# Side-chain changes in a nanobody against ribosomal protein bL21

The target was large ribosomal subunit protein bL21 from Leptospira interrogans serogroup Icterohaemorrhagiae serovar Lai.

Target sequence: MYAIISVGNRQYKVTQDQEFLTEKTGKNAGESFDAKVLLFAESNNKVHIGQPELKTARVSLKVLEDVKGDKIHGYVYKRRKNYQKAWGHRQQLQKVKVVSLSAV

Starting nanobody, numbered sequentially along the chain: QWQLVESGGGLVQAGGSLRLSCTASGFPVRGNHVGWYRQTAGNEREWVALILDHGRPPYADSVKGRFTISRDNAKNTVYLQMNSLKPEDTAVYYCTAMVSMPGPIEDTYWGQGTPVTVSS

Structure prediction before any mutation:
């Protein structure tokens, strides 16, 4: 049993209790929300296909924590000799858990 | 960047056949769900057929037995063979992909579509 969901303009293949990283959802740690479901596959190989969203299925995610992604280094060297150190920008991510999946 | 390019549409008489192609770039069609939707004038898009990474491909009831979806992994292409065409099959046909592999991909892609006209 799995679902294909859309969160933050990205698709994820998810199963019950799976944890994964996504871009910030606008929710705080401890909050839950429903994901947009594109496809739901039952354990008996029955597949429900959305058009484009499958509104009869429900996938609920819980935000576990905020996570910083890989560091993206920006280096600006000015004529004035300021701050020779590199600095980085890290993508703001959130770790989420699949707390429920249901068809229909 | 992921892309899907549809081709193979055209004008055909009722009872005739057409084969649509959808070529993917930026990701493999193997291991993902790739399929076809269609849109008639004044209506929303409807699902037609989807080739899954597992099991038999599902079809919409309206095309079952007449349409066949297939995959050529070497060409990274999905085909829709449309037989026994009816005027009701007249639509713009769109290819789309859904992830079935680990990791995120961009949300639903819709190309320009490939128009199919079935004359009576």
């Amino acid at each position: 049993m799995y679902a294909i969901i859309s969160v933050g303009n990205r698709q994820y293949k998810v199963t019950q209790d799976q944890e994964f990283l996504t871009e910030k959802t606008g929710k705080n740690a401890g909050e839950s929300f429903d994901a947009k479901v594109l496809l739901f596959a039952e354990s008996n190989n029955k597949v429900h296909i959305g058009q484009p969203e499958l509104k009869t299925a429900r996938v609920s995610l819980k935000v576990l924590e905020d996570v910083k992604g890989d560091k993206i280094h920006g280096y600006v060297y000015k004529r004035r000799k300021n701050y020779q150190k590199a600095w980085g920008h890290r993508q703001q991510l959130q770790k989420v858990k699949v707390v429920s999946l249901s068809a229909v | 960047q992921w892309q899907l390019v549809e081709s193979g549409g055209g004008l055909v008489q009722a009872g005739g056949s057409l084969r649509l192609s959808c070529t993917a770039s930026g990701f493999p069609v193997r291991g993902n769900h790739v399929g076809w939707y269609r849109q008639t004038a004044g209506n929303e898009r409807e699902w037609v057929a989807l080739i899954l990474d597992h099991g038999r491909p599902p079809y919409a009831d309206s095309v079952k037995g007449r349409f066949t979806i297939s995959r050529d992994n070497a060409k990274n292409t999905v085909y829709l063979q449309m037989n026994s065409l009816k005027p009701e099959d007249t639509a713009v046909y769109y290819c789309t992909a859904m992830v079935s592999m680990p990791g995120p991909i961009e949300d639903t892609y819709w190309g320009q579509g490939t128009p199919v006209t079935v004359s009576s």

All structures and binding changes here were computed, not measured.

## Step 1: Ser100→Gly

For the Ser100→Gly variant, predicted binding was on par with the starting design's. In CDR3, serine only grazed target Lys13, and glycine brushed target Gln11, Tyr12 and Lys13. Binder Tyr109 gained packing against target Gln11, while binder Asp107 lost its hydrogen bond to target Ser6. The serine side chain seemed dispensable, and the starting design remained the baseline.

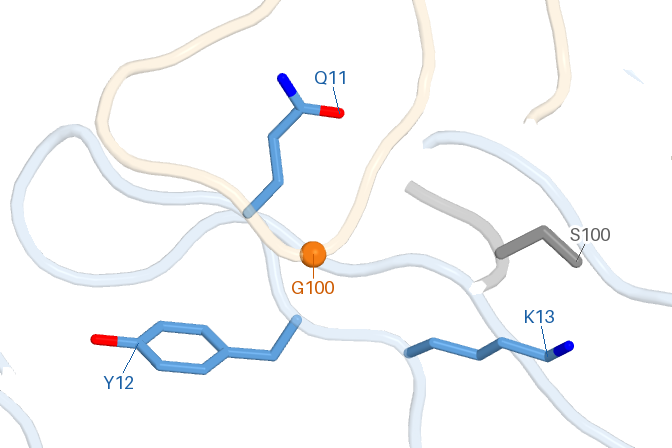
Ser100→Gly near target Gln11, Tyr12 and Lys13, with the old binder overlaid on the new pose, the old side chain gray, the new one orange and target residues blue. In every panel, a dashed line is a polar contact in that particular model; the text goes by what most predictions agree on, which may be fewer bonds.

## Step 2: His54→Met

As a result of His54→Met, predicted affinity decreased. This CDR2 histidine had both hydrogen-bonded to and packed against target Tyr2, whereas the methionine variant could not be placed reliably. Methionine lacks histidine's polar ring, so losing that pairing may have been the cost. The mutation was dropped.

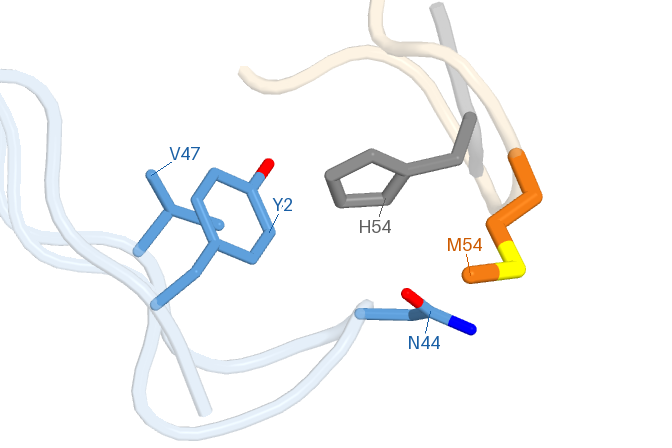
His54→Met with target Tyr2, Asn44 and Val47.

## Step 3: Glu106→Leu

All told, the Glu106→Leu variant was predicted to bind more strongly. The CDR3 glutamate had only skimmed target Asn9, Arg10 and Gln11. Leucine settled against target Ile4, Gln11 and Lys13 and formed a backbone-to-backbone hydrogen bond with that glutamine. A nonpolar side chain probably suited the isoleucine and the carbon stems of the other two residues.

The pose also shifted. Binder Pro104 gained a backbone hydrogen bond with target Lys13 and packing against target Phe20, and binder Glu44 reached target Pro52. Binder His33 lost target Leu39, and binder Tyr37 lost target Gly50 and Gln51. This variant became the baseline.

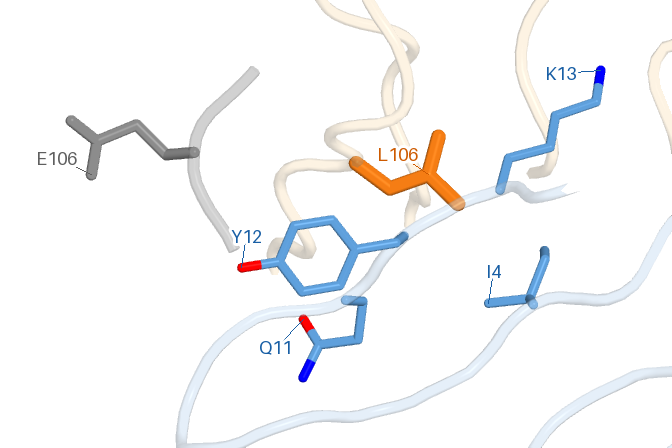
Glu106→Leu with target Ile4, Gln11, Tyr12 and Lys13, the old binder overlaid on the new pose.

## Step 4: His33→Phe

For the His33→Phe variant, binding was expected to be stronger than the baseline's. In CDR1, histidine's hydrogen bond to target Tyr2 gave way to phenylalanine packing against target Tyr2 and Ile4. These aromatic and aliphatic strand residues apparently offered more to a nonpolar ring than the hydrogen bond had been worth. The mutation was carried forward.

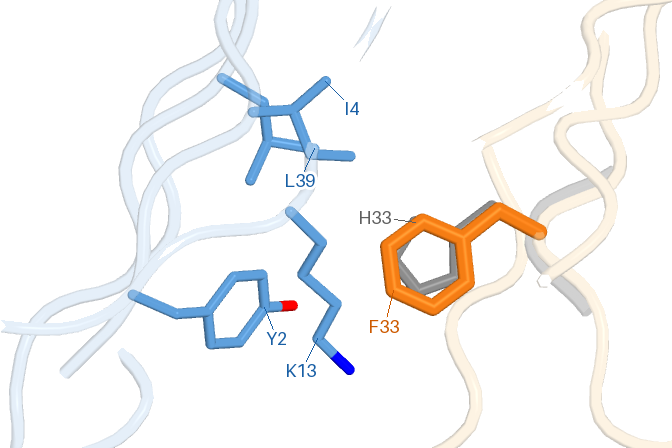
His33→Phe with target Tyr2, Ile4, Lys13 and Leu39.

## Step 5: Pro104→Lys/Ile105→Gln

With Pro104→Lys/Ile105→Gln, modelled affinity fell sharply. In CDR3, Pro104 had rested against target Tyr12 and Phe20 while sharing a backbone hydrogen bond with target Lys13, and binder Ile105 had lain against target Arg10 and Tyr12. The variant had no dependable pose. Losing nonpolar packing on the aromatic rings was a plausible cause, though neither mutation could be blamed alone. Both were discarded.

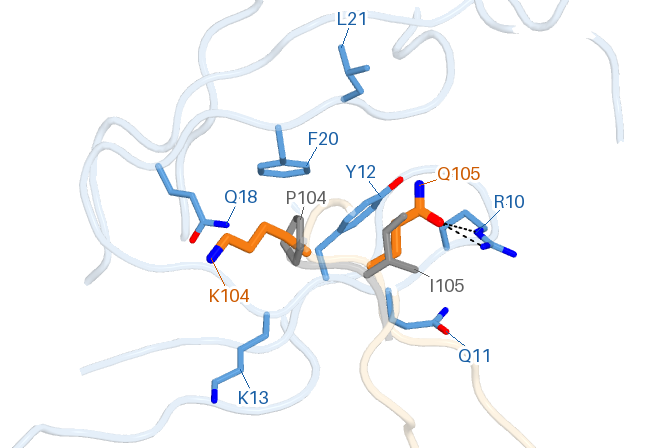
Pro104→Lys/Ile105→Gln with target residues including Arg10, Tyr12, Lys13 and Phe20.

## Step 6: His54→Glu/Met98→Phe

Overall, the His54→Glu/Met98→Phe variant was predicted to bind more weakly. Glutamate gave up histidine's hydrogen bond and packing with target Tyr2 and found no lasting partner. In CDR3, methionine had packed against target Ile4, whereas the more rigid phenylalanine only brushed target Ile4, Gln11 and Leu38. Either loss could have mattered, and the baseline stood.

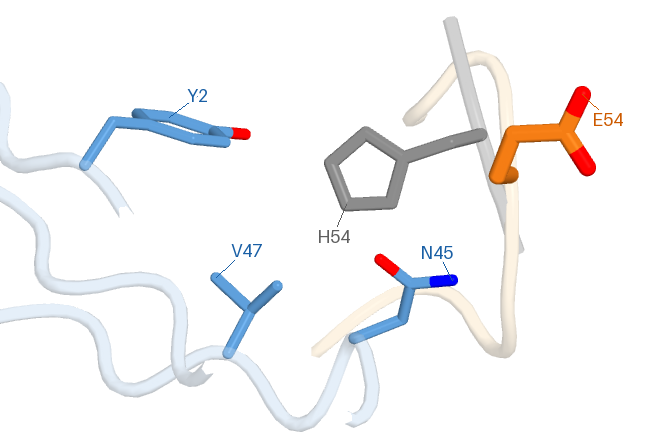
His54→Glu with target Tyr2, Asn45 and Val47.

## Step 7: Asp53→Glu/His54→Trp

For the Asp53→Glu/His54→Trp variant, expected binding was about level with the baseline's. In CDR2, aspartate's faint contact with target Lys13 disappeared, and tryptophan lay against target Asn44 instead of Tyr2. Elsewhere, binder Phe33 gained packing against target Lys13, and the backbone of binder Arg56 hydrogen-bonded to target Asn45. Gains may have offset losses, and neither mutation was kept.

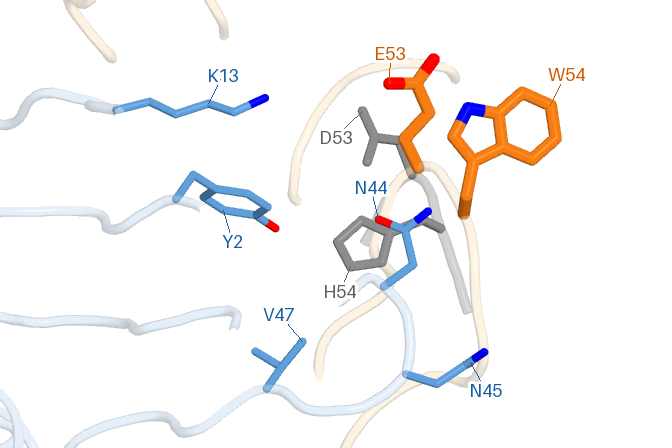
Asp53→Glu/His54→Trp with target Tyr2, Lys13, Asn44, Asn45 and Val47.

## Step 8: Leu106→Ser

As a result of Leu106→Ser, predicted affinity dropped steeply. Leucine had nestled among target Ile4, Gln11, Tyr12 and Lys13, its backbone bonded to that of the glutamine. With serine, no reliable pose emerged. A small polar side chain probably could not cover this patch, so leucine stayed.

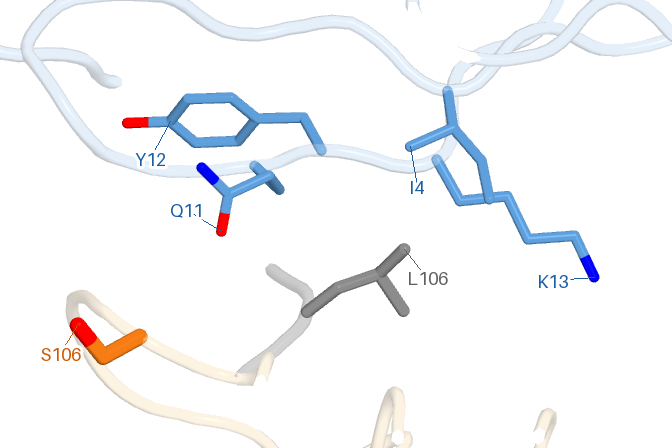
Leu106→Ser overlaid on the earlier design's pose, with target Ile4, Gln11, Tyr12 and Lys13.

## Step 9: His54→Trp

All told, the variant with His54→Trp alone bound more weakly in the prediction. Tryptophan again exchanged the hydrogen bond and packing with target Tyr2 for contact with target Asn44, but without the additional gains of step 7. This suggested that Asp53→Glu had compensated there, perhaps indirectly, since the glutamate had no stable contact itself. Histidine was retained.

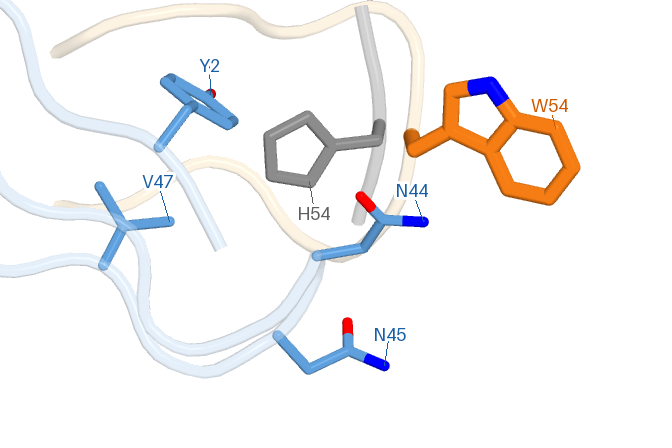
His54→Trp with target Tyr2, Asn44, Asn45 and Val47.

## Step 10: Leu106→Asp

For the Leu106→Asp variant, computed binding was far weaker than the baseline's. Leucine's seat on target Ile4 and Gln11 through Lys13 gave way to an uncertain pose. Aspartate is branched like leucine but shorter, charged and costly to bury. Together with the glutamate and serine results, this pointed to a need for hydrophobic bulk, and leucine was kept.

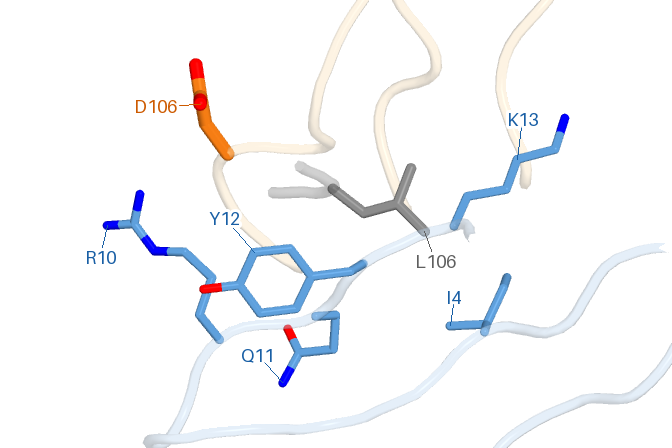
Leu106→Asp overlaid on the earlier design's pose, with target Ile4 and Arg10 through Lys13.

## Step 11: Pro104→Gly

Following Pro104→Gly, predicted affinity decreased. Glycine preserved the backbone hydrogen bond with target Lys13 but lost the packing against target Tyr12 and Phe20. A new contact between binder Pro58 and target Val47 did not make up the difference. Proline's ring likely supplied both a packing surface and loop stiffness, and it stayed in the baseline.

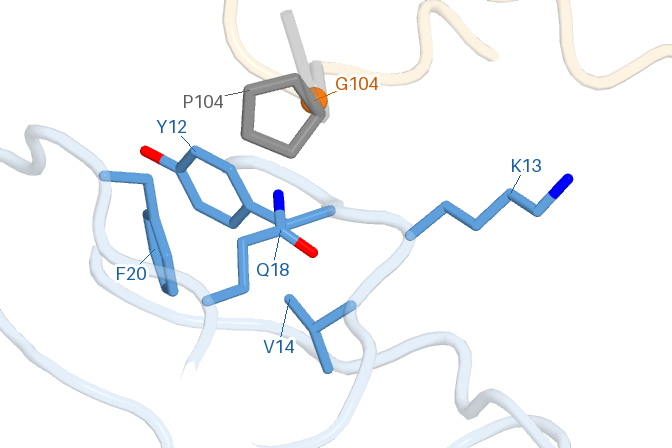
Pro104→Gly with target Tyr12, Lys13, Val14, Gln18 and Phe20.

## Step 12: Pro58→Ala/Ile105→Arg

On balance, the Pro58→Ala/Ile105→Arg variant was predicted to bind more strongly. In CDR2, alanine only grazed target Ile49, where proline had packed. In CDR3, arginine lay against target Arg10 and Tyr12 as isoleucine had, although this brought two positive charges close together.

Binder Phe33 gained packing against target Lys13, as did binder Arg56 against target Asn45. Meanwhile, binder His54 lost both interactions with target Tyr2, and binder Leu106 lost target Tyr12. These mixed changes did not clearly explain the improvement, and neither mutation was tested alone. Both entered the baseline.

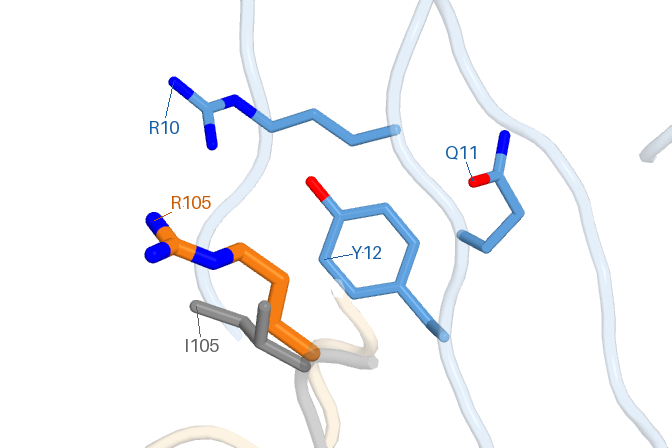
Ile105→Arg with target Arg10, Gln11 and Tyr12.

## Step 13: Pro104→Trp

For the Pro104→Trp variant, binding was expected to be weaker than the baseline's. The backbone hydrogen bond with target Lys13 survived, but tryptophan leaned on target Gln18 instead of Tyr12 and Phe20. As with glycine, losing proline's fit against the two rings seemed costly, and extra bulk was no substitute. The mutation was dropped.

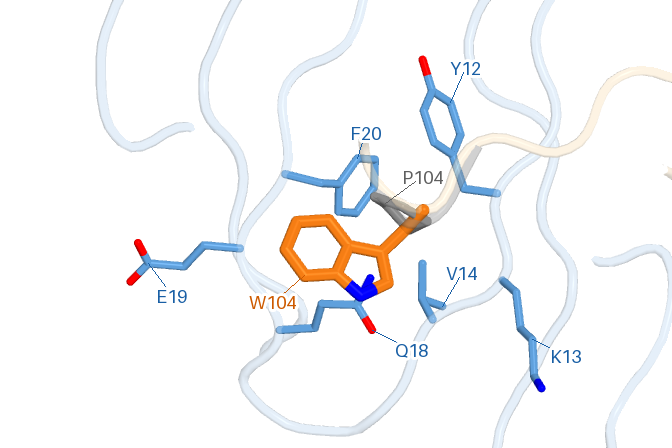
Pro104→Trp with target residues including Tyr12, Lys13, Gln18 and Phe20.

## Step 14: Arg56→Leu

After Arg56→Leu, modelled affinity held about steady. The CDR2 arginine had packed against Asn45 in a target loop, and leucine met the neighboring target Asn44. One contact apparently replaced another, with little dependence on the positive charge. The baseline was unchanged.

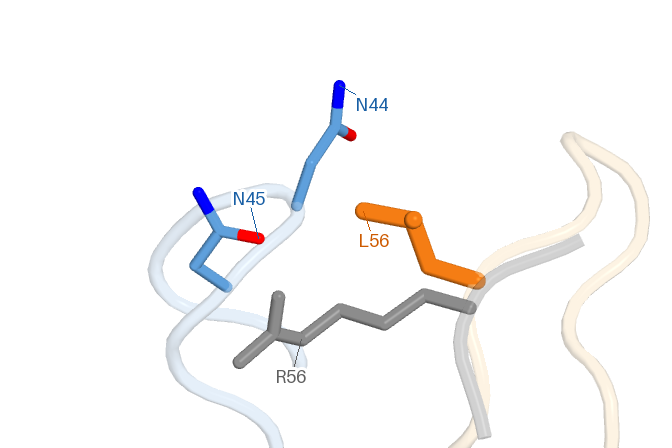
Arg56→Leu with target Asn44 and Asn45.

## Step 15: His54→Ser

All told, the His54→Ser variant was predicted to bind much as the baseline did. Neither residue held a consistent target contact. Histidine had parted from target Tyr2 in step 12, which probably explained why it could now be replaced at little cost. Serine was not adopted.

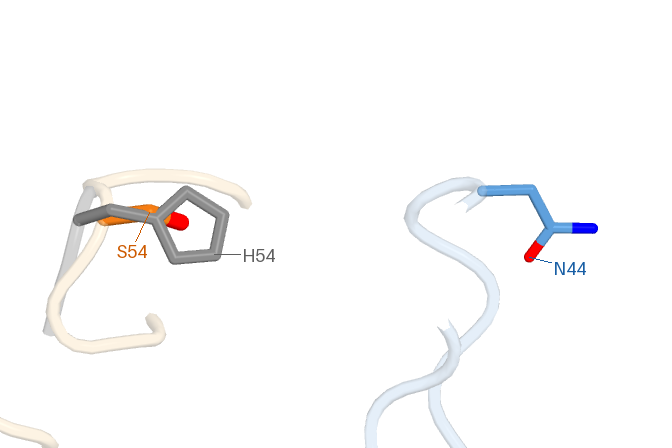
His54→Ser with target Asn44.

## Step 16: Leu50→Ala

For the Leu50→Ala variant, predicted binding was weaker than the baseline's. The CDR2 leucine had made a hydrophobic contact with target Ile49, which alanine seemed too short to reach. Binder Phe33 also lost its packing against target Lys13, although binder Leu106 regained target Tyr12. Leucine was retained.

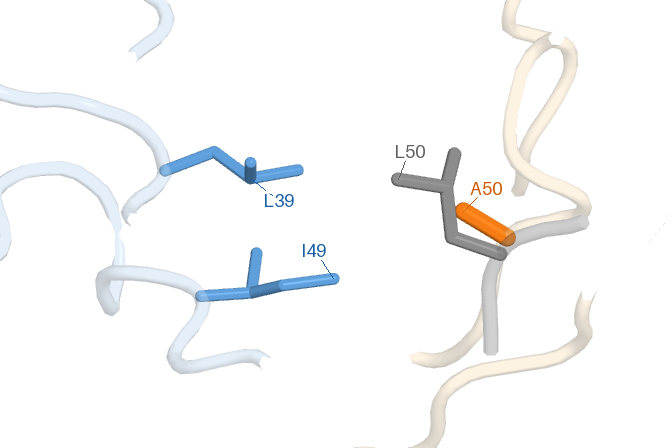
Leu50→Ala with target Leu39 and Ile49.

## Step 17: His54→Gln

With His54→Gln, computed affinity was essentially unchanged. Glutamine just reached target Tyr2, while histidine had no stable partner. So light a touch apparently added little, and the baseline stood.

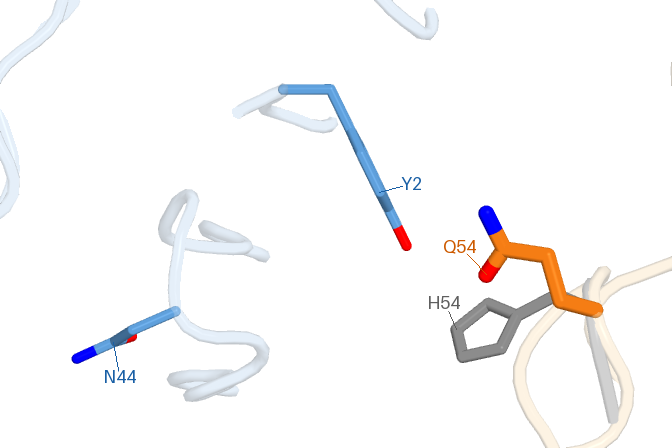
His54→Gln with target Tyr2 and Asn44.

## The design with His33→Phe/Pro58→Ala/Ile105→Arg/Glu106→Leu

The best design overall was the baseline set in step 12. It was predicted to bind far more strongly than the start, with moderate confidence in its modelled interface.

Final sequence: QWQLVESGGGLVQAGGSLRLSCTASGFPVRGNFVGWYRQTAGNEREWVALILDHGRPAYADSVKGRFTISRDNAKNTVYLQMNSLKPEDTAVYYCTAMVSMPGPRLDTYWGQGTPVTVSS

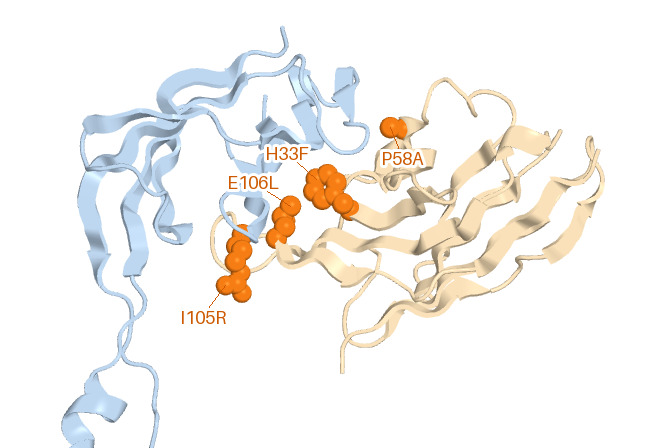
The whole final complex, with the target pale blue, the binder pale orange and side chains that differ from the start as orange spheres.

## What this target wants from a binder

The predictions favored well-fitted nonpolar side chains against the target's strands. In CDR3, that meant Leu106 against target Ile4, Gln11 and Lys13, and Pro104 against target Tyr12 and Phe20, each with a backbone hydrogen bond. They also favored an aromatic, nonpolar Phe33 in CDR1 against target Tyr2 and Ile4, and an aliphatic Leu50 in CDR2, long enough to reach target Ile49. Binder Arg105 was favored alongside Ala58, though their separate contributions remained unknown.

Around these positions, the final model placed binder Met98 against target Ile4, binder Trp47 against target Ile49 and Gln51, and binder Asp53 in a salt bridge with target Lys13. No single mutation tested those contacts. Binder positions 56 and 100 tolerated the one substitution tried at each, while position 54 appeared to matter only when its histidine engaged target Tyr2.

The predictions argued against small polar or acidic residues at binder position 106, against shortening binder Leu50, and against giving up the fit of binder Pro104 for either flexibility or bulk.